Substitutions in a nanobody against a BrnT family toxin

We start with a nanobody, a single antibody domain of 121 residues, modelled against a bacterial toxin of the BrnT family.

Target sequence: MFEFDPNKSASNLEKHGIDFITAQQLWQDDYRLAVPAKTQGEERFALIAKLNQKVWTAVYTERGGNIRIISVRRAREKEEQLYEHYGI

Starting nanobody: QVQLVESGGGLVQAGDSLRLSCAASGLTFDNYNLGWFRQAPGREREFVASISWSGRTRYGTDSVKGRFAISRDNAKNTMYLQMNSLKPEDTAVYYCAAVDKSGVGPTELYWGQGTQVTVSS

Computed backbone of the complex, before any changes:
Amino acid sequence: MFEFDPNKSASNLEKHGIDFITAQQLWQDDYRLAVPAKTQGEERFALIAKLNQKVWTAVYTERGGNIRIISVRRAREKEEQLYEHYGI
Amino acid sequence: QVQLVESGGGLVQAGDSLRLSCAASGLTFDNYNLGWFRQAPGREREFVASISWSGRTRYGTDSVKGRFAISRDNAKNTMYLQMNSLKPEDTAVYYCAAVDKSGVGPTELYWGQGTQVTVSS
């Protein structure tokens, strides 16, 4: 189950070209790669996954089996390399 | 306790075929994506092939694609790599890997100990 701030979803669409409803499809990528994200507090993760021929990085938290989407952007070169090399 | 054990490696000549196997204990492959990686001396471990829990395959390079074929047999809890038309460049330790895709948490890969494949000219 997914959670998110609707205002952040709307601003993410304007800034990065993807809203958090669409970004939920990243979790359907069989080759998705989830890694710890650097944080100062609540544990966060980065999902590196492909959608519509593009590789994206979604920052999220996990609480009780729920995914809270925090931000989504195009994957950086190193993240895309991780996906292609270790995304199995 | 999870263990992945590779077998089927050995010394062969260029042009030969080998079939590698990876058998698991302590986990059941049903919900796992599986893959083969290889590492030659002095080089980084590189992706060779993967097969998802749903049977979708991916190959690392064009040189591997068309010569190697990955498959899985969930009933035997075993994954295979059929390697045809072997070249000296394929010489490496081959590792199997498994990752659980059923969860939402960070990806954790389980690794085997590796099996040596040596291809002489």

Residues are numbered sequentially along each chain, without an antibody numbering scheme. Every structure and outcome here is computed, and none is measured.

Look first at the target's last residue, Ile88. Around it gather the binder's Asn33 from CDR1, Ser50 from CDR2, Val99 and Leu109 from CDR3, and the framework's Phe37 and Phe47. Next door, CDR2 meets the target loop carrying Asp30 and Tyr31. CDR3 also reaches across the target's strands, touching Ala34, Phe45, Tyr60, Glu62 and Ile67. Each trial alters the best design so far, which we call the baseline, and is compared with it.

Trial 1. Bearing the Ser50 to Leu and Arg58 to Thr substitutions, the binder is predicted to bind much less strongly. In the baseline, Ser50 rests against target Ile88, while Arg58 lies along target Tyr31 and hydrogen-bonds to the backbone of target Gly87. The variant has no reliable placement. Leucine may crowd the site, or threonine may fall short of arginine's reach; we cannot separate these CDR2 changes.

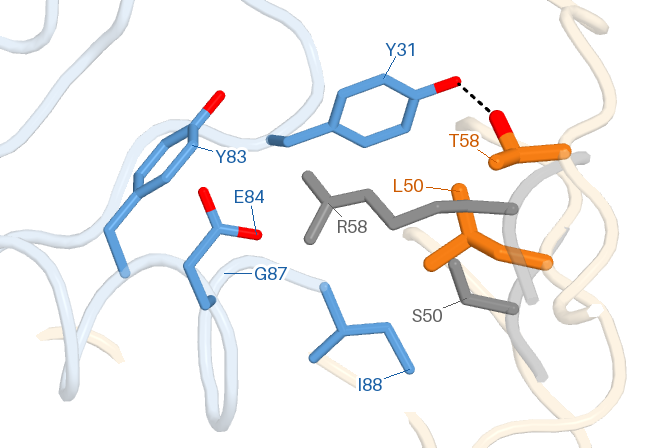
Ser50 to Leu and Arg58 to Thr near target Tyr31, Gly87 and Ile88, with old side chains gray, new ones orange and target residues blue. In every panel, a dashed line is a polar contact in that particular model; the text follows the consensus of the predictions, so the two can differ.

Trial 2. The Lys101 to Trp mutant looks, in the prediction, like a step backward. This CDR3 lysine hydrogen-bonds to the backbone of target Asp30 and Arg32. With tryptophan, the model cannot settle on a complex. A slender, flexible amine probably suits those backbone groups better than a rigid double ring does.

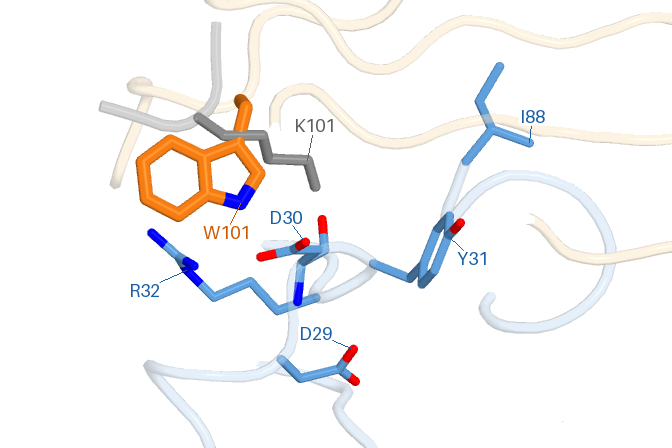
Lys101 to Trp beside target Asp30, Tyr31 and Arg32.

Trial 3. For Val104 to Pro, the computed call is no real difference. Both residues, in CDR3, make a backbone hydrogen bond to target Tyr60 and lean against target Glu62 and Ile67. Proline apparently offers a similar nonpolar surface in a shape the loop accepts. The baseline keeps valine.

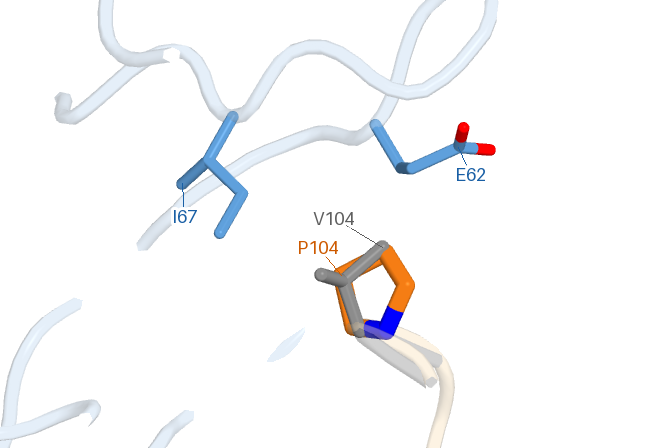
Val104 to Pro against target Glu62 and Ile67.

Trial 4. After Asn33 to Arg, predicted binding is sharply reduced. The CDR1 asparagine touches target Ile88 and hydrogen-bonds to the backbone of both that residue and target Asp30. The arginine variant yields no trustworthy arrangement. A positive charge near an aspartate sounds attractive, but arginine is probably too long for a space bridged by a short amide.

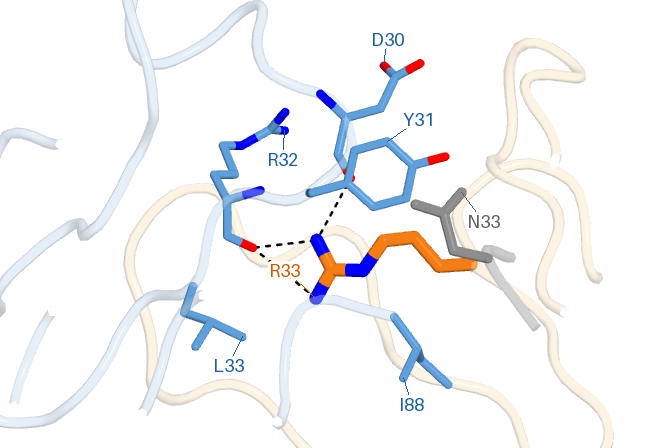
Asn33 to Arg near target Asp30 and Ile88.

Trial 5. Next comes Leu109 to Thr, and predicted binding improves. The CDR3 leucine lies against target Ile88; threonine gives up that contact and forms a hydrogen bond to target Tyr86. A small hydroxyl-bearing side chain seems to serve better here than extra nonpolar bulk. Thr109 joins the baseline.

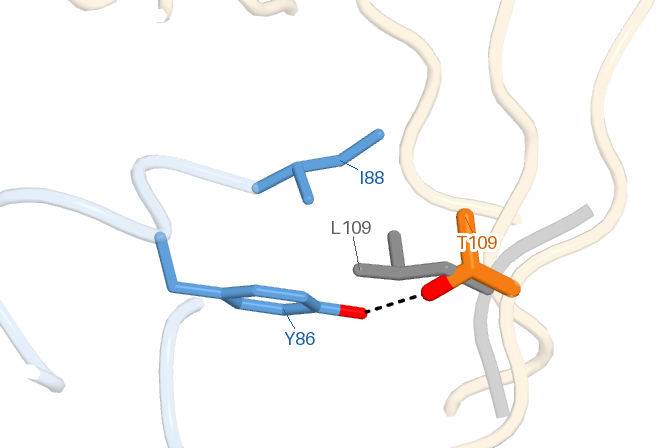
Leu109 to Thr beside target Tyr86 and Ile88.

Trial 6. Bearing Ser50 to Phe and Arg56 to Met, the binder is expected to bind far more weakly. In the current baseline, Ser50 touches target Ile88 and hydrogen-bonds to target Tyr31 and the Gly87 backbone. Arg56, also in CDR2, bonds to target Tyr31 through its own backbone. The variant cannot be positioned with confidence. Methionine could in principle keep a backbone bond, so I suspect the bulky phenylalanine, though neither change is tested alone.

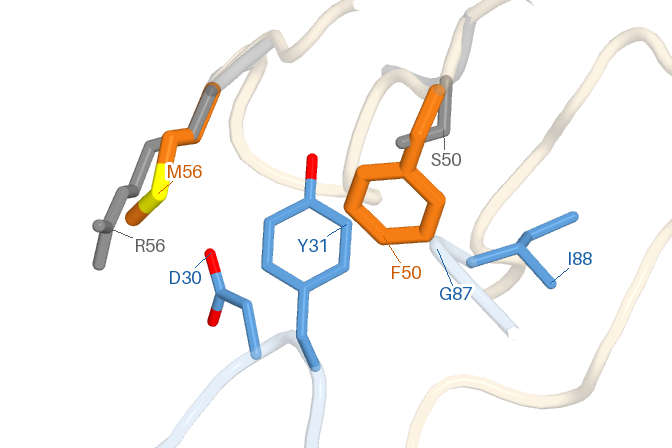
Ser50 to Phe and Arg56 to Met, laid onto the earlier design's pose near target Asp30, Tyr31, Gly87 and Ile88.

Trial 7. The Ser54 to Phe mutant looks like a long step backward in the model. This CDR2 serine hydrogen-bonds to target Asp30, and with phenylalanine no dependable complex emerges. The ring cannot donate a hydrogen bond to the carboxylate, so losing the hydroxyl is a plausible cause.

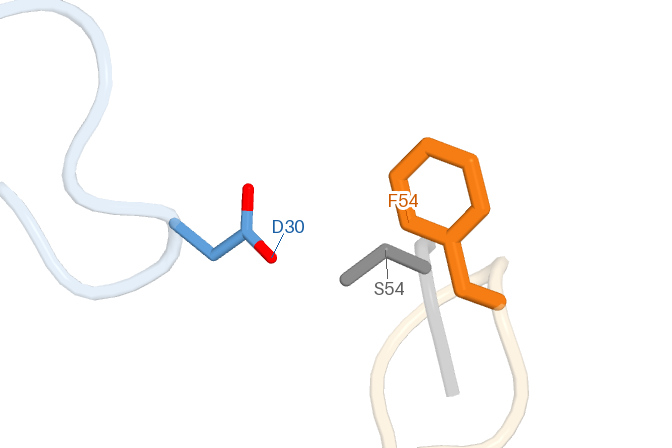
Ser54 to Phe beside target Asp30.

Trial 8. For Gly35 to Asn, the predicted verdict is much worse. The glycine, in CDR1, only grazes target Ile88, yet replacing it leaves the binding mode unresolved. Having no side chain may be its contribution: it could leave room for the target's isoleucine, or for the binder's own neighbouring residues.

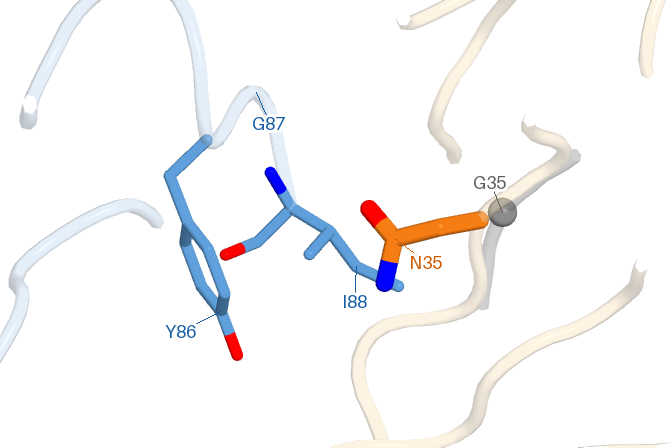
Gly35 to Asn, laid onto the earlier design's pose near target Tyr86, Gly87 and Ile88.

Trial 9. After Val104 to Gly, modelled binding drops steeply. Valine supplies the backbone bond to target Tyr60 and the contacts with target Glu62 and Ile67; the glycine variant finds no convincing fit. Since proline is tolerated, the position seems to need some nonpolar bulk, and perhaps some stiffness. Glycine provides neither.

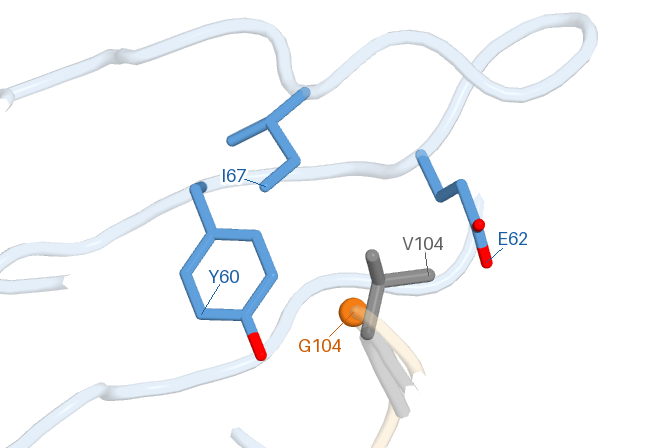
Val104 to Gly near target Tyr60, Glu62 and Ile67.

Trial 10. We turn to Val99 to Leu, where predicted binding worsens. Either side chain at this CDR3 position sits against target Ile88, and the binder's Asn33 even regains a hydrogen bond to that residue's backbone. The contacts therefore do not explain the loss. One possibility is that the larger leucine crowds an already occupied pocket.

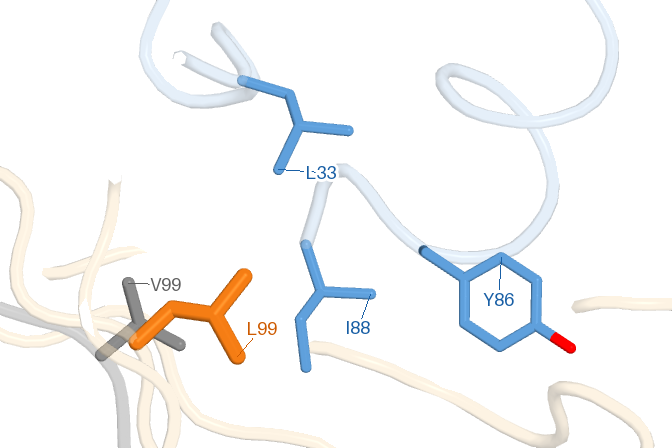
Val99 to Leu among target Leu33, Tyr86 and Ile88.

Trial 11. Bearing Leu34 to Ile and Val104 to Ile, the binder is predicted to bind more strongly. Position 34, in CDR1, merely brushes target Ile88 before and after. Ile104 keeps valine's backbone bond and its contacts with target Glu62 and Ile67, and now also presses against target Tyr60 and Gly65. That broader coverage is an appealing explanation, but the substitutions arrive together, so neither can claim the gain. Both enter the baseline.

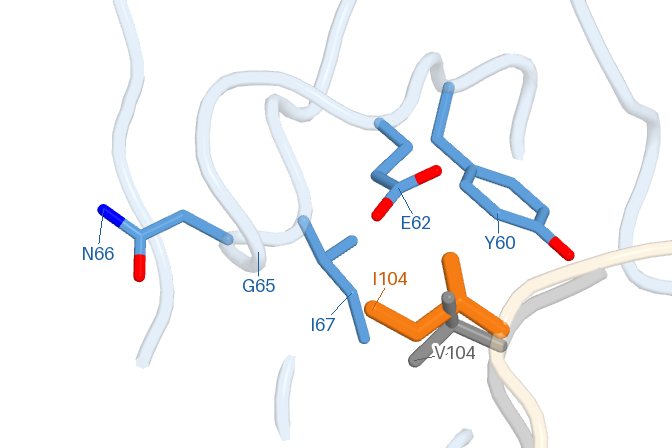
Val104 to Ile among target Tyr60, Glu62, Gly65 and Ile67.

Trial 12. The Pro106 to Ile mutant looks, by computation, like a major setback. The CDR3 proline nestles against target Val35, Pro36 and Phe45. Isoleucine keeps the latter two but loses Val35. Being nonpolar is evidently not enough; proline's ring probably also holds the loop in a shape that matches these strands.

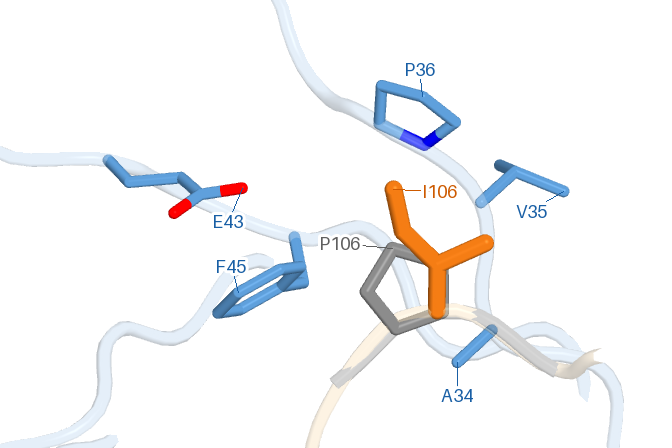
Pro106 to Ile beside target Val35, Pro36 and Phe45.

Trial 13. For Ser50 to Leu with Ser52 to Asn, the computed call is far worse. Ser50 has its hydrogen bonds to target Tyr31 and Gly87, while Ser52 hydrogen-bonds to target Asp30 and fits against both Asp30 and Tyr31. The variant's placement is uncertain. Every pair that enlarges Ser50 has fared badly, which suggests tight space, although a second substitution always clouds the reading.

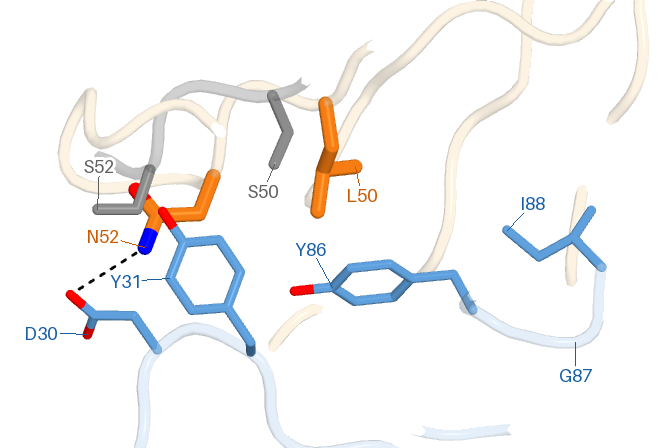
Ser50 to Leu and Ser52 to Asn near target Asp30, Tyr31, Gly87 and Ile88.

Trial 14. After Ser52 to Asp, predicted binding is greatly reduced. The hydroxyl that bonds to target Asp30 is gone, and the model offers no credible complex. Aspartate would set one negative charge beside another. Like the asparagine just tried, it is also larger than serine, so repulsion and crowding may both contribute.

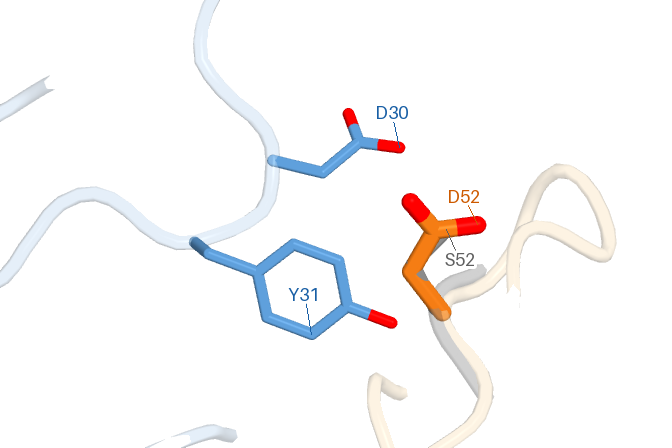
Ser52 to Asp, laid onto the earlier design's pose beside target Asp30 and Tyr31.

Trial 15. Now consider Trp53 to Leu: predicted binding improves. Tryptophan and leucine alike make only glancing contact with target Asp30, so the contacts give no explanation. Perhaps the smaller side chain lets CDR2 settle more comfortably. Leu53 is carried forward.

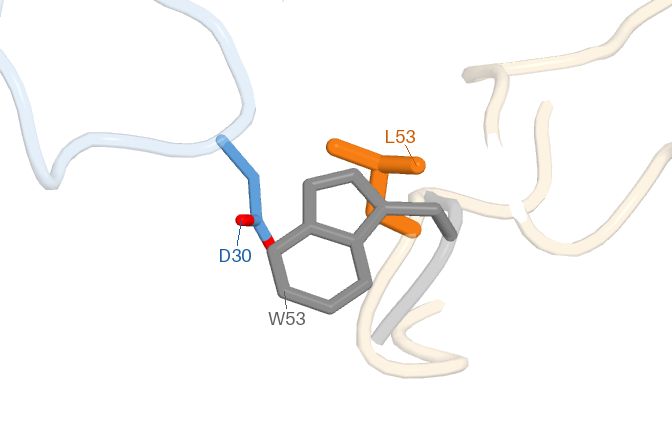
Trp53 to Leu near target Asp30.

Trial 16. Bearing Val99 to Ala, the binder is expected to bind more strongly. Alanine keeps the contact with target Ile88 and adds one with target Tyr86. Elsewhere in the binder, Phe37 comes against target Tyr86 and Ser50 recovers its hydrogen bond to target Tyr31. Recall that leucine here does worse than valine. Together, these results suggest that less bulk lets the target's tail seat more closely. Ala99 joins the baseline.

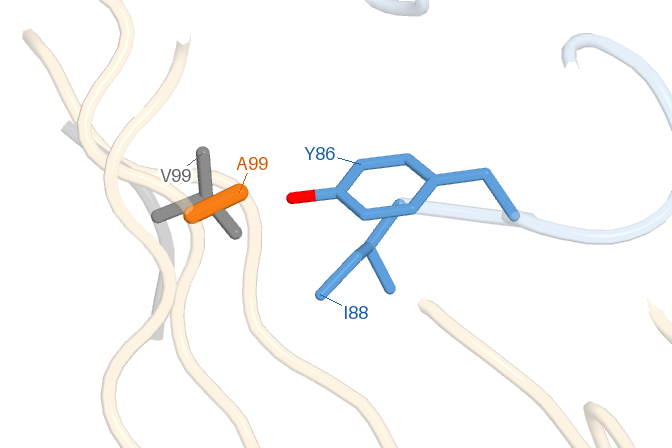
Val99 to Ala beside target Tyr86 and Ile88.

Trial 17. The mutant with Thr57 to Val and Gly105 to Pro looks much poorer in the prediction. Position 57, in CDR2, skims target Tyr31 either way. Gly105, in CDR3, lightly touches target Ala34, Phe45 and Tyr60, and proline loses the touch on Phe45. Such small contact changes hardly explain the drop. Proline may forbid a backbone shape that glycine allows, but the valine could share responsibility.

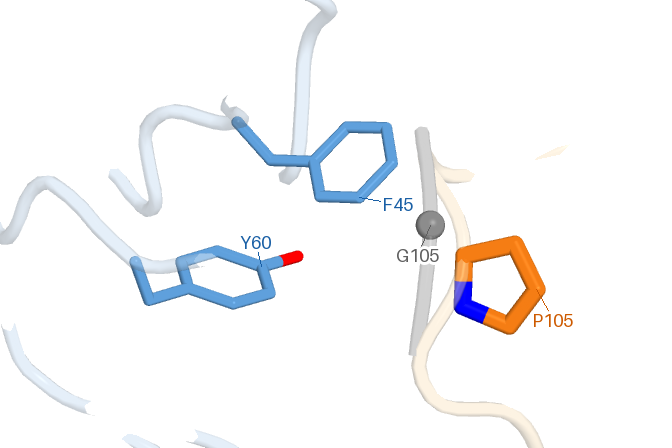
Gly105 to Pro near target Phe45 and Tyr60.

Trial 18. For Gly105 to Arg, the modelled verdict is worse. Where glycine hardly meets the target, arginine makes a salt bridge with target Glu43 and lies against target Phe45. New contacts, then, do not guarantee a gain. As with proline, the cost may lie in losing glycine's backbone freedom.

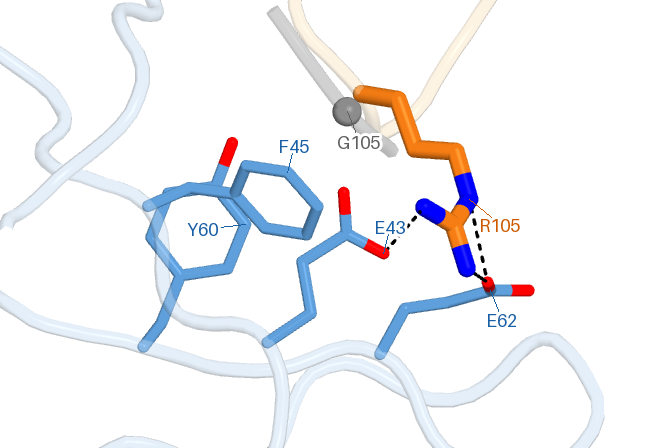
Gly105 to Arg among target Glu43, Phe45, Tyr60 and Glu62.

Trial 19. After Ser54 to Ala, predicted binding falls a long way. Alanine loses the hydrogen bond to target Asp30 and scarcely reaches it. The binder's Ser50 also loses its bonds to target Tyr31 and Gly87, and its Phe47 shifts from Gly87 to Ile88. Gaining a salt bridge from binder Arg56 to target Asp30, and a bond from binder Asn33 to the target's Ile88 backbone, does not compensate. With both small alanine and large phenylalanine faring badly, the hydroxyl itself appears to matter.

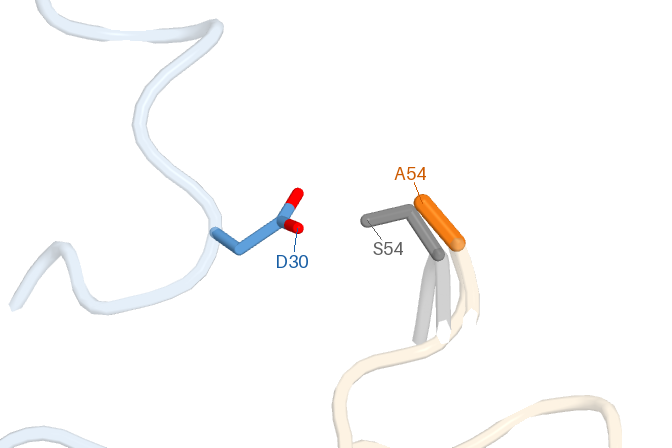
Ser54 to Ala beside target Asp30.

The best design overall is the baseline from trial 16, carrying Leu34 to Ile, Trp53 to Leu, Val99 to Ala, Val104 to Ile and Leu109 to Thr. It is predicted to bind far better than the start, with a confidently modelled interface.

Final nanobody: QVQLVESGGGLVQAGDSLRLSCAASGLTFDNYNIGWFRQAPGREREFVASISLSGRTRYGTDSVKGRFAISRDNAKNTMYLQMNSLKPEDTAVYYCAAADKSGIGPTETYWGQGTQVTVSS

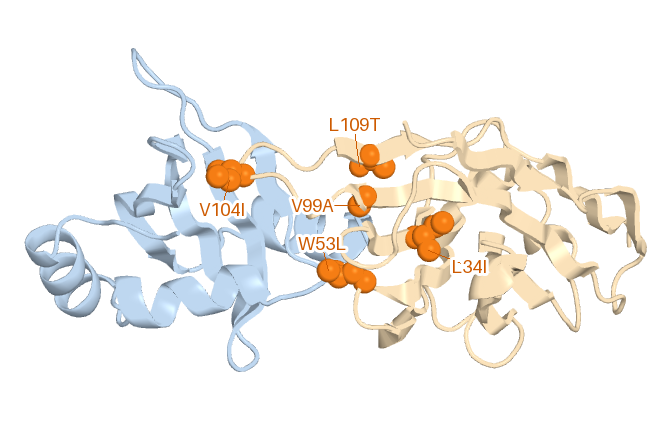
The whole final complex, with the target pale blue, the binder pale orange and side chains that differ from the start as orange spheres.

So what does this target want? Around its Tyr86 and Ile88, the predictions favor a roomy pocket: the binder's Phe37 and Phe47 as lining, small residues at 35, 99 and probably 50, a short amide at 33, and threonine at 109 to hydrogen-bond with the tyrosine. At the target's Asp30 loop, they favor hydroxyl donors from binder Ser52 and Ser54, leucine over tryptophan between them, and Lys101 reaching the target backbone. Along the target's strands, they favor a compact nonpolar residue such as isoleucine at binder position 104, then Gly105 and Pro106, with Thr107 bonding to the backbone of target Ala34.

The predictions argue against adding bulk around target Ile88, removing the hydroxyls that face target Asp30, or placing a negative charge beside it. They also disfavor stripping the side chain from binder position 104 and replacing the glycine or proline that follow it, even when a new salt bridge is on offer.